Client: This site on a bacterial MnmC-like methyltransferase domain-containing protein mixes aromatic and aliphatic side chains with exposed carboxylates, across strands and neighboring loops. How should a nanobody cover a surface that is both greasy and charged?

The target sequence is: MKRELVKTADGSTTIYLPEWNEHYHSSHGALQEAQHVFIKHGLNPKSGDYLTIFEMGFGTGLNALLTYFASEKRNQYIHYIGLEAFPPSAEEIEGMNYTSFTRDEEAVEVFKKMHQVEWNVAREISEHFVLEKVGKQIQELEMGKETIDLCYYDAFGPRVQPELWTPEIFQKIYDWLSPGGVLVTYCAKGQVKRDLKSVGFEVTSLPGPPGKREMTKAVKKLF

The starting nanobody is: QVQLVESGGGLVQAGGSLRLSCAASGSTSSIYLMGWYRQAPGKQRELVAAINKFGKTYYGDFVKGRFTISRGNAKNTVYLQMNSLSVEDTAVYYCAASNTLRGIANPDYWGQGTQVTVSS

The predicted pose of the binder on its target:
Amino acid sequence: MKRELVKTADGSTTIYLPEWNEHYHSSHGALQEAQHVFIKHGLNPKSGDYLTIFEMGFGTGLNALLTYFASEKRNQYIHYIGLEAFPPSAEEIEGMNYTSFTRDEEAVEVFKKMHQVEWNVAREISEHFVLEKVGKQIQELEMGKETIDLCYYDAFGPRVQPELWTPEIFQKIYDWLSPGGVLVTYCAKGQVKRDLKSVGFEVTSLPGPPGKREMTKAVKKLF
Amino acid sequence: QVQLVESGGGLVQAGGSLRLSCAASGSTSSIYLMGWYRQAPGKQRELVAAINKFGKTYYGDFVKGRFTISRGNAKNTVYLQMNSLSVEDTAVYYCAASNTLRGIANPDYWGQGTQVTVSS
């Protein structure tokens, strides 16, 4: 699959897939979307001392980097599992302009460490943050029942990868989520919401990031 | 490179208790998760309990508060306290360890197992 680097509206860079004419993130900037969808509406409402986060679509690691600093401020221990079937090359990662959204030298060093650690093993980024990058397709992935607290669903949209936005995939994630566990995604398509409901999620439409009207939050009920 | 040795299995009457222990040796610094699985005759192996390096615990649905996993002071030992045992708890109990959380579904290392038999 070919990937190209493009500049977004907030000056950040994202990956473009010319075969599908789809940006990896929204046209209003990768940073703004990640902060709104995954940090504000995903991470920040979670109050536990230990959180396990599963990301569908690890990509360049932007969501992991933002989670690292948001969780540090809240004294949370994070086990972050980032799934990516097609890891970006070193060239693609080096072309990413993530330092333009931060002047923090620590953020640059944390980003480099996240990309230096081995795939398919758990590695400490700090005393409070463990990263597990997984180079598999979700169809091949097995996780323990009720082991995840929060899912960042950040795959390419249903038009580009319809096989990732199915009841079968959502059922796997539902089973992995603990009671009270949450899935957040930028996608607000009606069929996606219906499919999430069909596997047992309680689904809410929330205000979207700048330039979008909606995002989706799905909750596995407490019992 | 990781060896797991179980102890504490045996015969117990229904309603009784047992405490299993598992000691890990070898390259233990890479272990993220230790736990207990069981296999009754003719059944698939299933999670009983697991504990990660931060002390978070995971339990199989059938446990219902009857069993408690804990970690020893040396962090290379885990214990399974099993209370209110019934004949359905009869199985071989295996200690297991994983270098990842994903390994709760498929552990990297296994002990030889210890038999627990609950008589009516």
């Amino acid at each position: 699959m070919k990937r190209e680097l493009v500049k977004t509206a907030d000056g950040s860079t994202t990956i473009y897939l010319p075969e599908w004419n789809e940006h990896y993130h929204s046209s209003h900037g990768a940073l703004q979307e990640a902060q709104h969808v995954f940090i504000k509406h995903g991470l920040n409402p979670k109050s536990g001392d230990y959180l396990t986060i599963f990301e569908m679509g690890f990509g360049t690691g932007l969501n992991a980097l933002l989670t690292y600093f948001a969780s540090e401020k809240r004294n949370q221990y994070i086990h972050y599992i980032g799934l990516e079937a097609f890891p970006p090359s070193a060239e693609e990662i080096e072309g990413m302009n993530y330092t333009s959204f931060t002047r923090d030298e620590e953020a640059v060093e944390v980003f480099k460490k996240m990309h230096q650690v081995e795939w398919n093993v758990a590695r400490e980024i700090s005393e409070h943050f463990v990263l597990e990058k997984v180079g598999k397709q979700i169809q091949e992935l097995e996780m323990g029942k009720e082991t995840i607290d929060l899912c960042y669903y950040d795959a390419f949209g249903p038009r580009v990868q319809p096989e990732l936005w199915t009841p079968e995939i959502f059922q796997k994630i539902y089973d992995w989520l603990s009671p009270g566990g949450v899935l957040v995604t930028y996608c607000a398509k009606g069929q996606v919401k219906r499919d999430l409901k069909s596997v047992g999620f309680e689904v809410t439409s929330l205000p979207g990031p700048p330039g979008k009207r909606e995002m989706t939050k799905a909750v596995k009920k407490l019992f | 490179q990781v060896q797991l040795v179980e102890s504490g299995g045996g015969l117990v009457q229904a309603g009784g208790s047992l405490r299993l222990s598992c000691a890990a040796s070898g390259s233990t610094s890479s272990i993220y998760l230790m736990g207990w699985y069981r296999q009754a005759p003719g059944k698939q192996r299933e999670l009983v309990a697991a504990i990660n390096k931060f002390g978070k615990t995971y339990y199989g649905d059938f446990v219902k508060g009857r069993f408690t996993i804990s970690r020893g002071n040396a962090k290379n030992t885990v214990y399974l306290q099993m209370n209110s045992l019934s004949v359905e708890d009869t199985a071989v109990y295996y200690c297991a360890a994983s270098n990842t959380l994903r390994g709760i579904a498929n552990p990297d290392y296994w002990g030889q197992g210890t038999q627990v038999t609950v008589s009516s």

Consultant: We can compare each variant with the template, meaning the best design so far. All structures and binding outcomes here come from computation, with nothing measured. Numbering runs sequentially along each chain and follows no antibody scheme.

Client: Take K56N in the binder's CDR2, where Lys56 forms a salt bridge with target Asp149.

Consultant: The variant is predicted to bind worse, and has no dependable pose. Asparagine is shorter and neutral, so losing the charge pair is the likely cost.

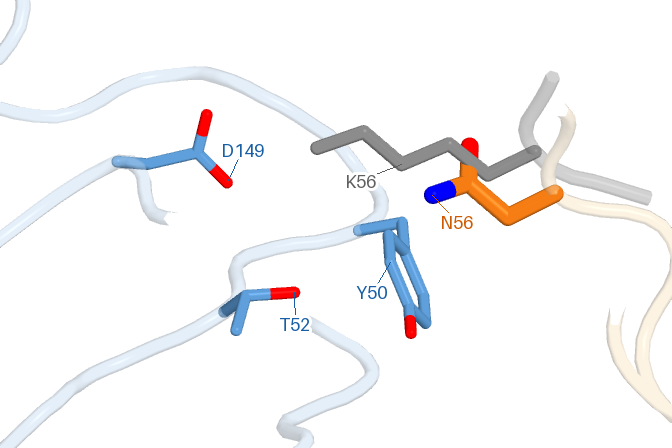
K56N near target Tyr50, Thr52 and Asp149, with the old side chain gray, the new one orange and target residues blue. These views use one predicted model apiece and draw its polar contacts as dashes; a bond that most other predictions lack is treated as absent in the text.

Client: What about F54W, L101D and A105W together? Phe54 in CDR2 rests on target Tyr50, Tyr77 and Val130. In CDR3, Leu101 meets target Thr52 and His79, and Ala105 meets target Glu142 and Met143.

Consultant: The calculation strongly disfavors the combination and cannot place it reliably. Added bulk and charge could both interfere, but no single change can be blamed.

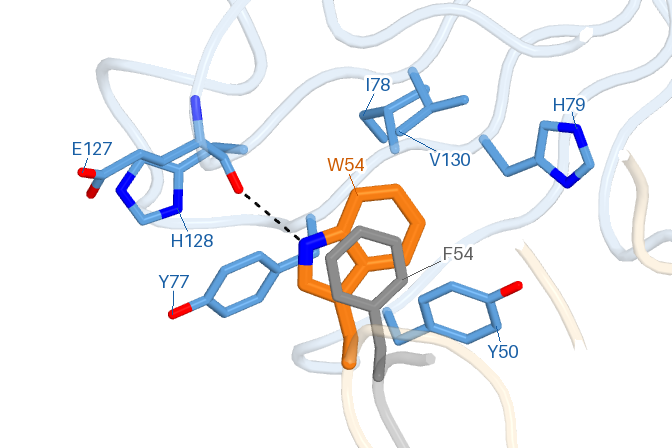
F54W among target Tyr50, Tyr77, His128 and Val130.

Client: And L101D alone, replacing the leucine against target Thr52 and His79?

Consultant: It is expected to hurt, though less than the triple change, suggesting that one or both tryptophans add harm. The pose is uncertain, but burying a carboxylate in place of a hydrocarbon is probably costly.

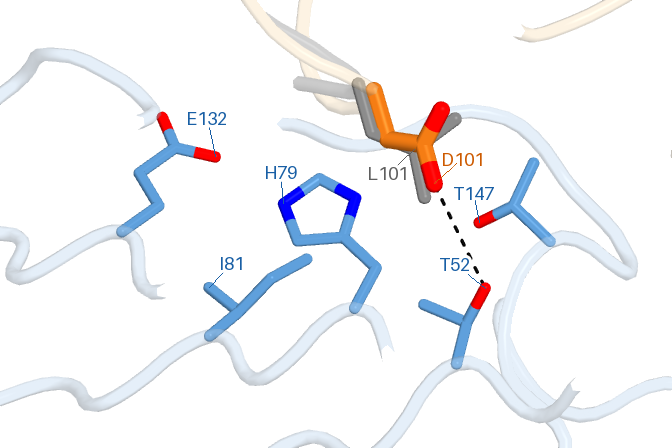
L101D beside target Thr52, His79 and Glu132.

Client: Tyr58 in CDR2 lies against target Thr147. What does Y58A do?

Consultant: The predicted effect is strongly negative, with no trustworthy pose. A methyl group presumably cannot cover the surface that the ring does.

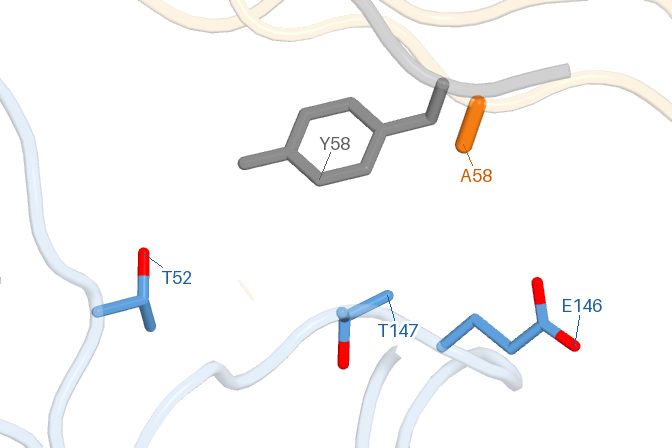
Y58A near target Thr52, Glu146 and Thr147.

Client: Y58R puts a long, charged side chain at that Thr147 contact. How does it fare?

Consultant: It also underperforms badly in silico, and its placement is unresolved. Length apparently cannot substitute for tyrosine's flat, rigid ring.

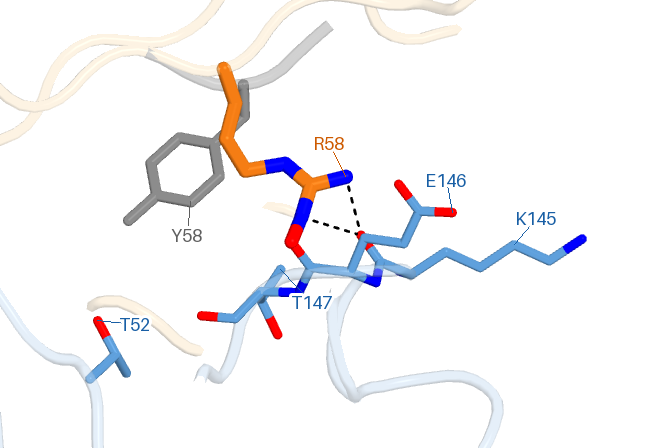
Y58R alongside target Lys145, Glu146 and Thr147.

Client: In CDR3, Thr100 touches target Val121 and Glu132. What happens with T100L?

Consultant: Predicted binding is much worse, so the starting design remains the template. No reliable pose shows why, but leucine may be too large for this spot.

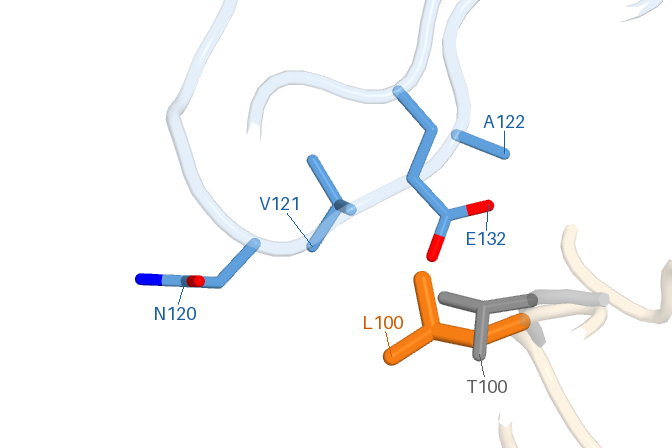
T100L near target Asn120, Val121 and Glu132.

Client: Consider Y32A, N99R and L101I together. Tyr32 in CDR1 contacts target Ala122 and Val130, Asn99 in CDR3 grazes that Ala122, and Leu101 sits on target Thr52 and His79.

Consultant: This variant outperforms the template in silico, and all three changes carry forward. Ala32 only brushes target His79 and Ala122. Arg99 lies on target Val121 and makes a backbone-to-backbone hydrogen bond with Ala122. Ile101 contacts target His79 and Ile81, and its backbone bonds to Glu132. Binder Phe54 also reaches target His128. CDR3 may be better seated, though the credit cannot be divided here.

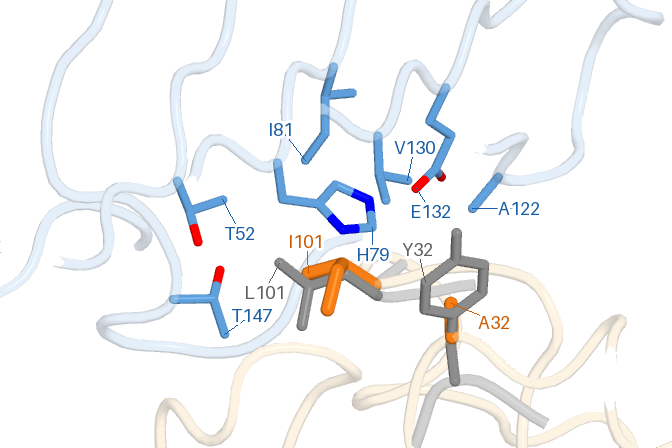
L101I and Y32A with target His79, Ile81, Ala122 and Glu132.

Client: On this template, what about T100N, a polar replacement for the threonine against target Val121 and Glu132?

Consultant: It is expected to hurt considerably, and yields no convincing pose. Since both leucine and asparagine are disfavored, threonine's compact shape may matter more than polarity alone.

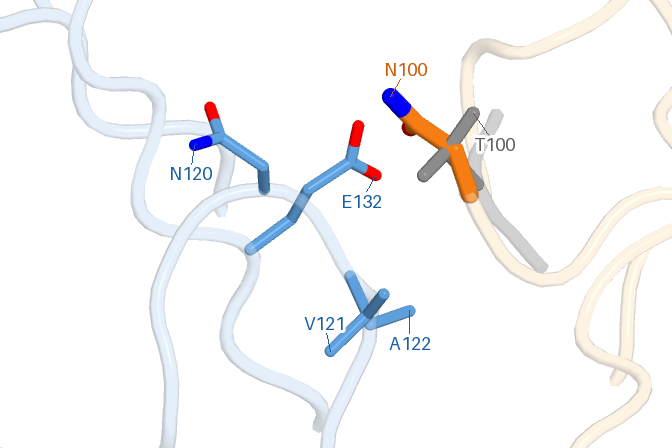
T100N laid onto the earlier design's pose, near target Val121 and Glu132.

Client: Binder Arg102 forms a salt bridge with target Glu132, bonds to the backbone of Asn120, and touches Val134, Leu141 and Met143, with the target's positive Lys136 nearby. What does R102V do?

Consultant: The calculation strongly favors it, and it becomes the template. Val102 nestles among target Ile81, Val134, Leu141 and Met143, with a backbone hydrogen bond to Glu132, while binder Ala105 gains contact with target Glu142. Fitting this hydrophobic patch and removing the repulsion probably outweigh the lost salt bridge.

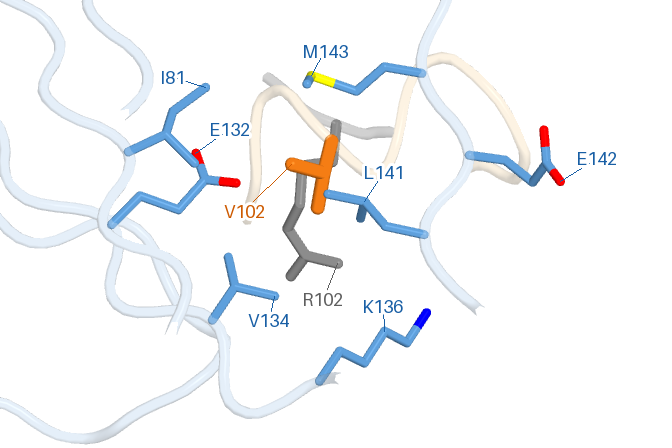
R102V among target Ile81, Glu132, Val134, Leu141 and Met143.

Client: And R99Q? Arg99 leans on target Val121 and shares a backbone hydrogen bond with Ala122.

Consultant: Predicted binding is essentially unchanged, so the template keeps arginine. Gln99 retains the backbone bond but loses the Val121 contact. Binder Val102 loses target Val134, and framework Asp61 approaches the target's like-charged Glu146. The backbone may count for more than the side chain here.

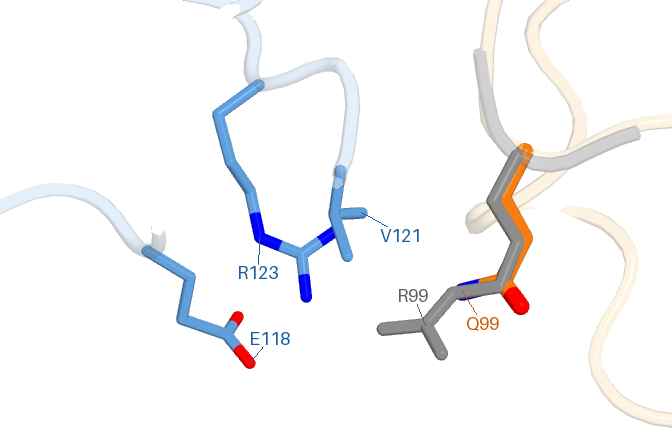
R99Q beside target Glu118, Val121 and Arg123.

Client: Y58S swaps the ring on target Thr147 for a small side chain that still has a hydroxyl. What is the result?

Consultant: A large negative effect is predicted. Ser58 only skims target Lys145, Glu146 and Thr147. Other contacts shift too: binder Ile104 moves from target Thr147 to Gly144, and binder Arg99 and Val102 lose target Val121 and Ile81, respectively. The ring may help position the whole interface.

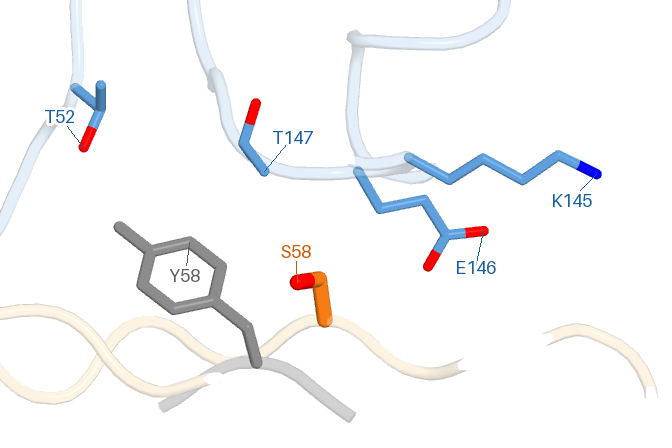
Y58S near target Lys145, Glu146 and Thr147.

Client: What about T100S, which removes a methyl from the residue touching target Val121 and Glu132?

Consultant: It underperforms the template in silico. Ser100 makes a hydrogen bond to target Glu132, but binder Val102 loses its own bond to that residue and its contact with target Val134. Threonine's small, branched shape plausibly holds the loop in place.

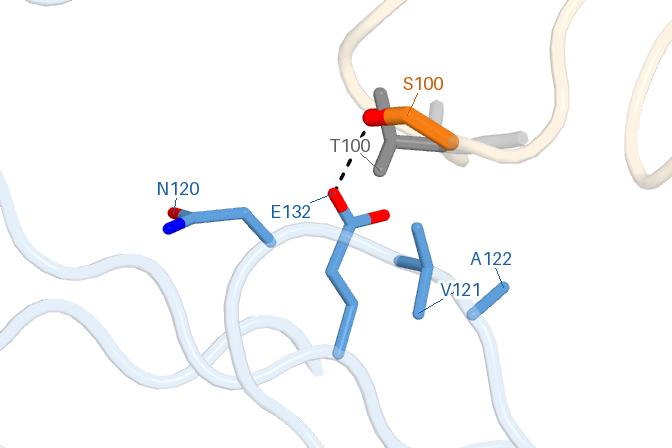
T100S with target Val121, Ala122 and Glu132.

Client: How does A105V fare, where alanine meets target Glu142 and Met143?

Consultant: It is expected to help, and joins the template. Val105 touches the same residues, so the contacts alone do not explain the gain. It may simply cover them more fully.

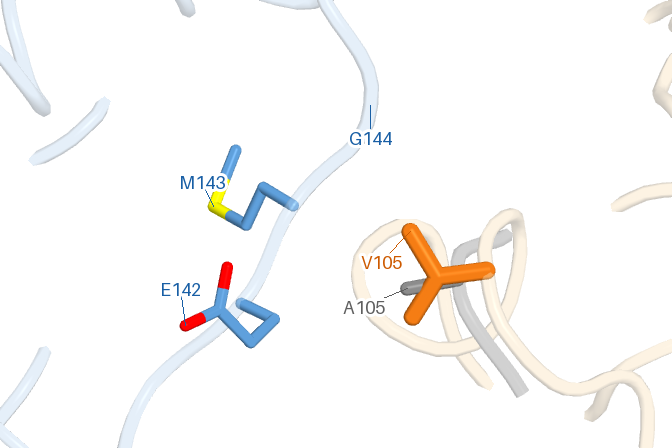
A105V against target Glu142, Met143 and Gly144.

Client: A32Y restores the starting tyrosine where alanine hardly reaches target His79 and Ala122. What follows?

Consultant: The calculation disfavors it, so alanine stays. Tyr32 contacts both residues and hydrogen-bonds to His79, but binder Val102 loses target Ile81. The ring may gain its contacts at the expense of CDR3's fit.

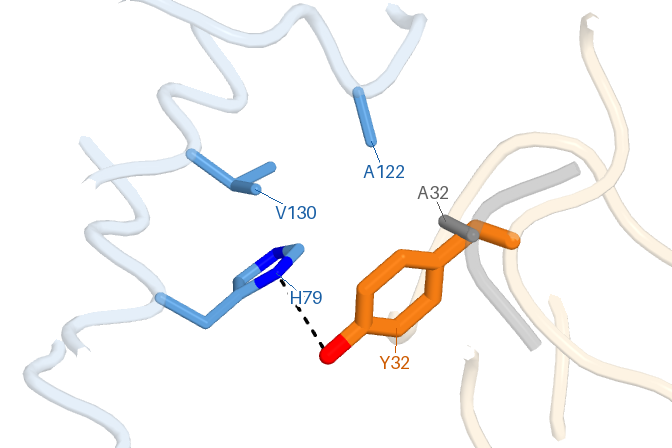
A32Y near target His79, Ala122 and Val130.

Client: Binder Phe54 now contacts target Tyr50, Tyr77, Ile78, His128, Phe129 and Val130. What about F54V?

Consultant: That variant is predicted to bind worse. Val54 keeps only target Tyr77, Ile78 and Val130. Binder Lys56 picks up target Tyr50, while binder Val102 loses target Ile81. Valine seems too small for this aromatic-rich pocket.

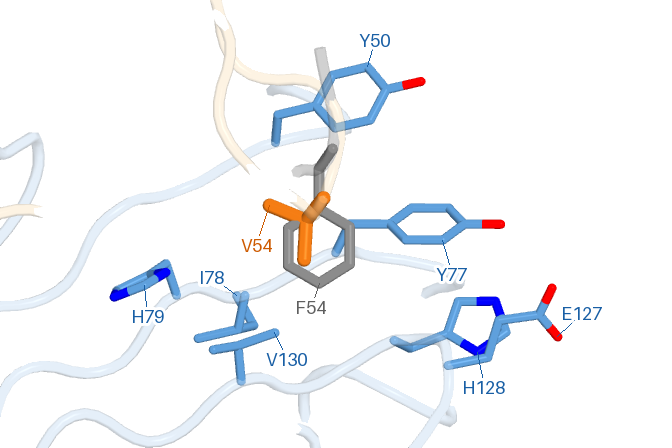
F54V among target Tyr50, Tyr77, Ile78 and Val130.

Client: And F54E, putting a carboxylate where the ring fills that pocket?

Consultant: Its predicted effect is also negative. Glu54 rests only on target Tyr50. Some contacts appear elsewhere, but the losses include the salt bridge from binder Lys56 to target Asp149. Like valine, glutamate probably cannot reproduce the ring's broad nonpolar contact.

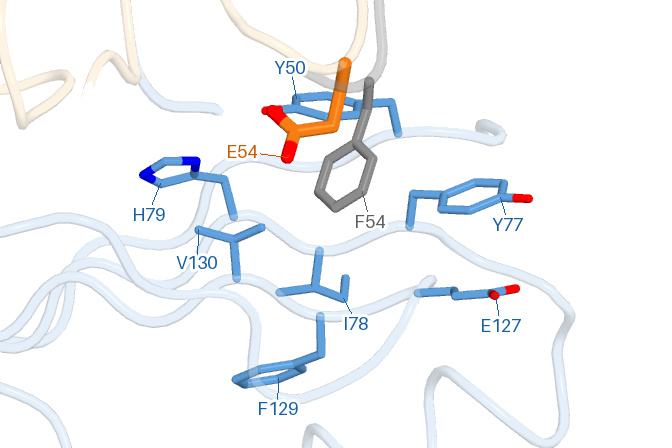
F54E near target Tyr50, Tyr77, Glu127 and Val130.

Client: Binder Ile101 touches target His79 and Ile81, with its backbone bonded to Glu132. What does reverting it with I101L do?

Consultant: It is predicted to bind better and is kept. Leu101 preserves those interactions and adds target Thr52, probably because its branch sits farther from the backbone. This suggests that L101I is not the source of the gain seen alongside Y32A and N99R.

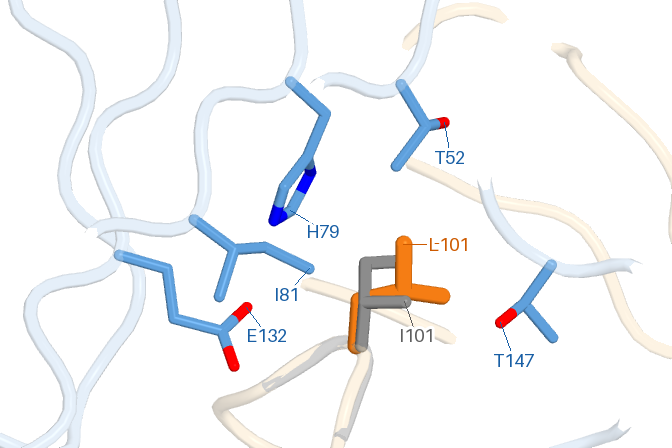
I101L beside target Thr52, His79, Ile81 and Glu132.

Client: Which design ranks highest overall?

Consultant: That very variant, which differs from the start by Y32A, N99R, R102V and A105V. It far outperforms the starting design in silico, and its interface is confidently modelled.

Its sequence is: QVQLVESGGGLVQAGGSLRLSCAASGSTSSIALMGWYRQAPGKQRELVAAINKFGKTYYGDFVKGRFTISRGNAKNTVYLQMNSLSVEDTAVYYCAASRTLVGIVNPDYWGQGTQVTVSS

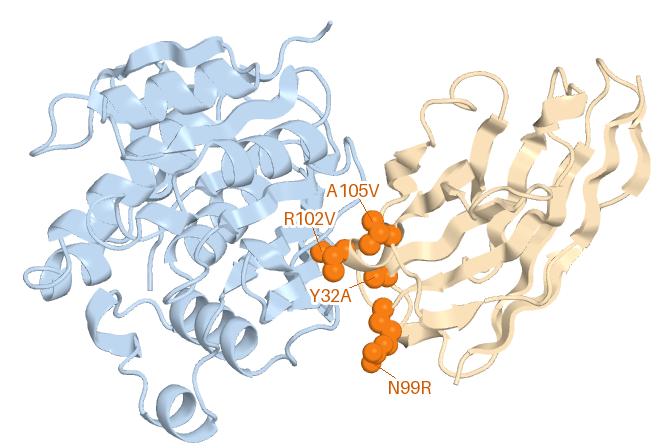
The whole final complex, with the target pale blue, the binder pale orange and side chains that differ from the start as orange spheres.

Client: So what does this target want from a binder?

Consultant: The predictions favor aromatic anchors in CDR2: Phe54 in the pocket around target Tyr50, Tyr77 and Val130, and Tyr58 on target Thr147, with a hydrogen bond to target Thr52 in the final model. Between them, positive Lys56 pairs with target Asp149.

In CDR3 they favor closely fitting, mostly nonpolar side chains: compact Thr100, Leu101 against target His79 and Ile81, and Val102 and Val105 around target Met143. The binder's backbone supplies hydrogen bonds to target Ala122 and Glu132, and position 99 accepts arginine or glutamine. In CDR1, alanine is preferred to tyrosine at 32.

They disfavor removing either CDR2 ring, replacing Lys56 with asparagine, enlarging or trimming Thr100, and placing acids at 54 or 101. At 102, they strongly prefer a small hydrophobic residue to arginine, even though arginine offers a salt bridge.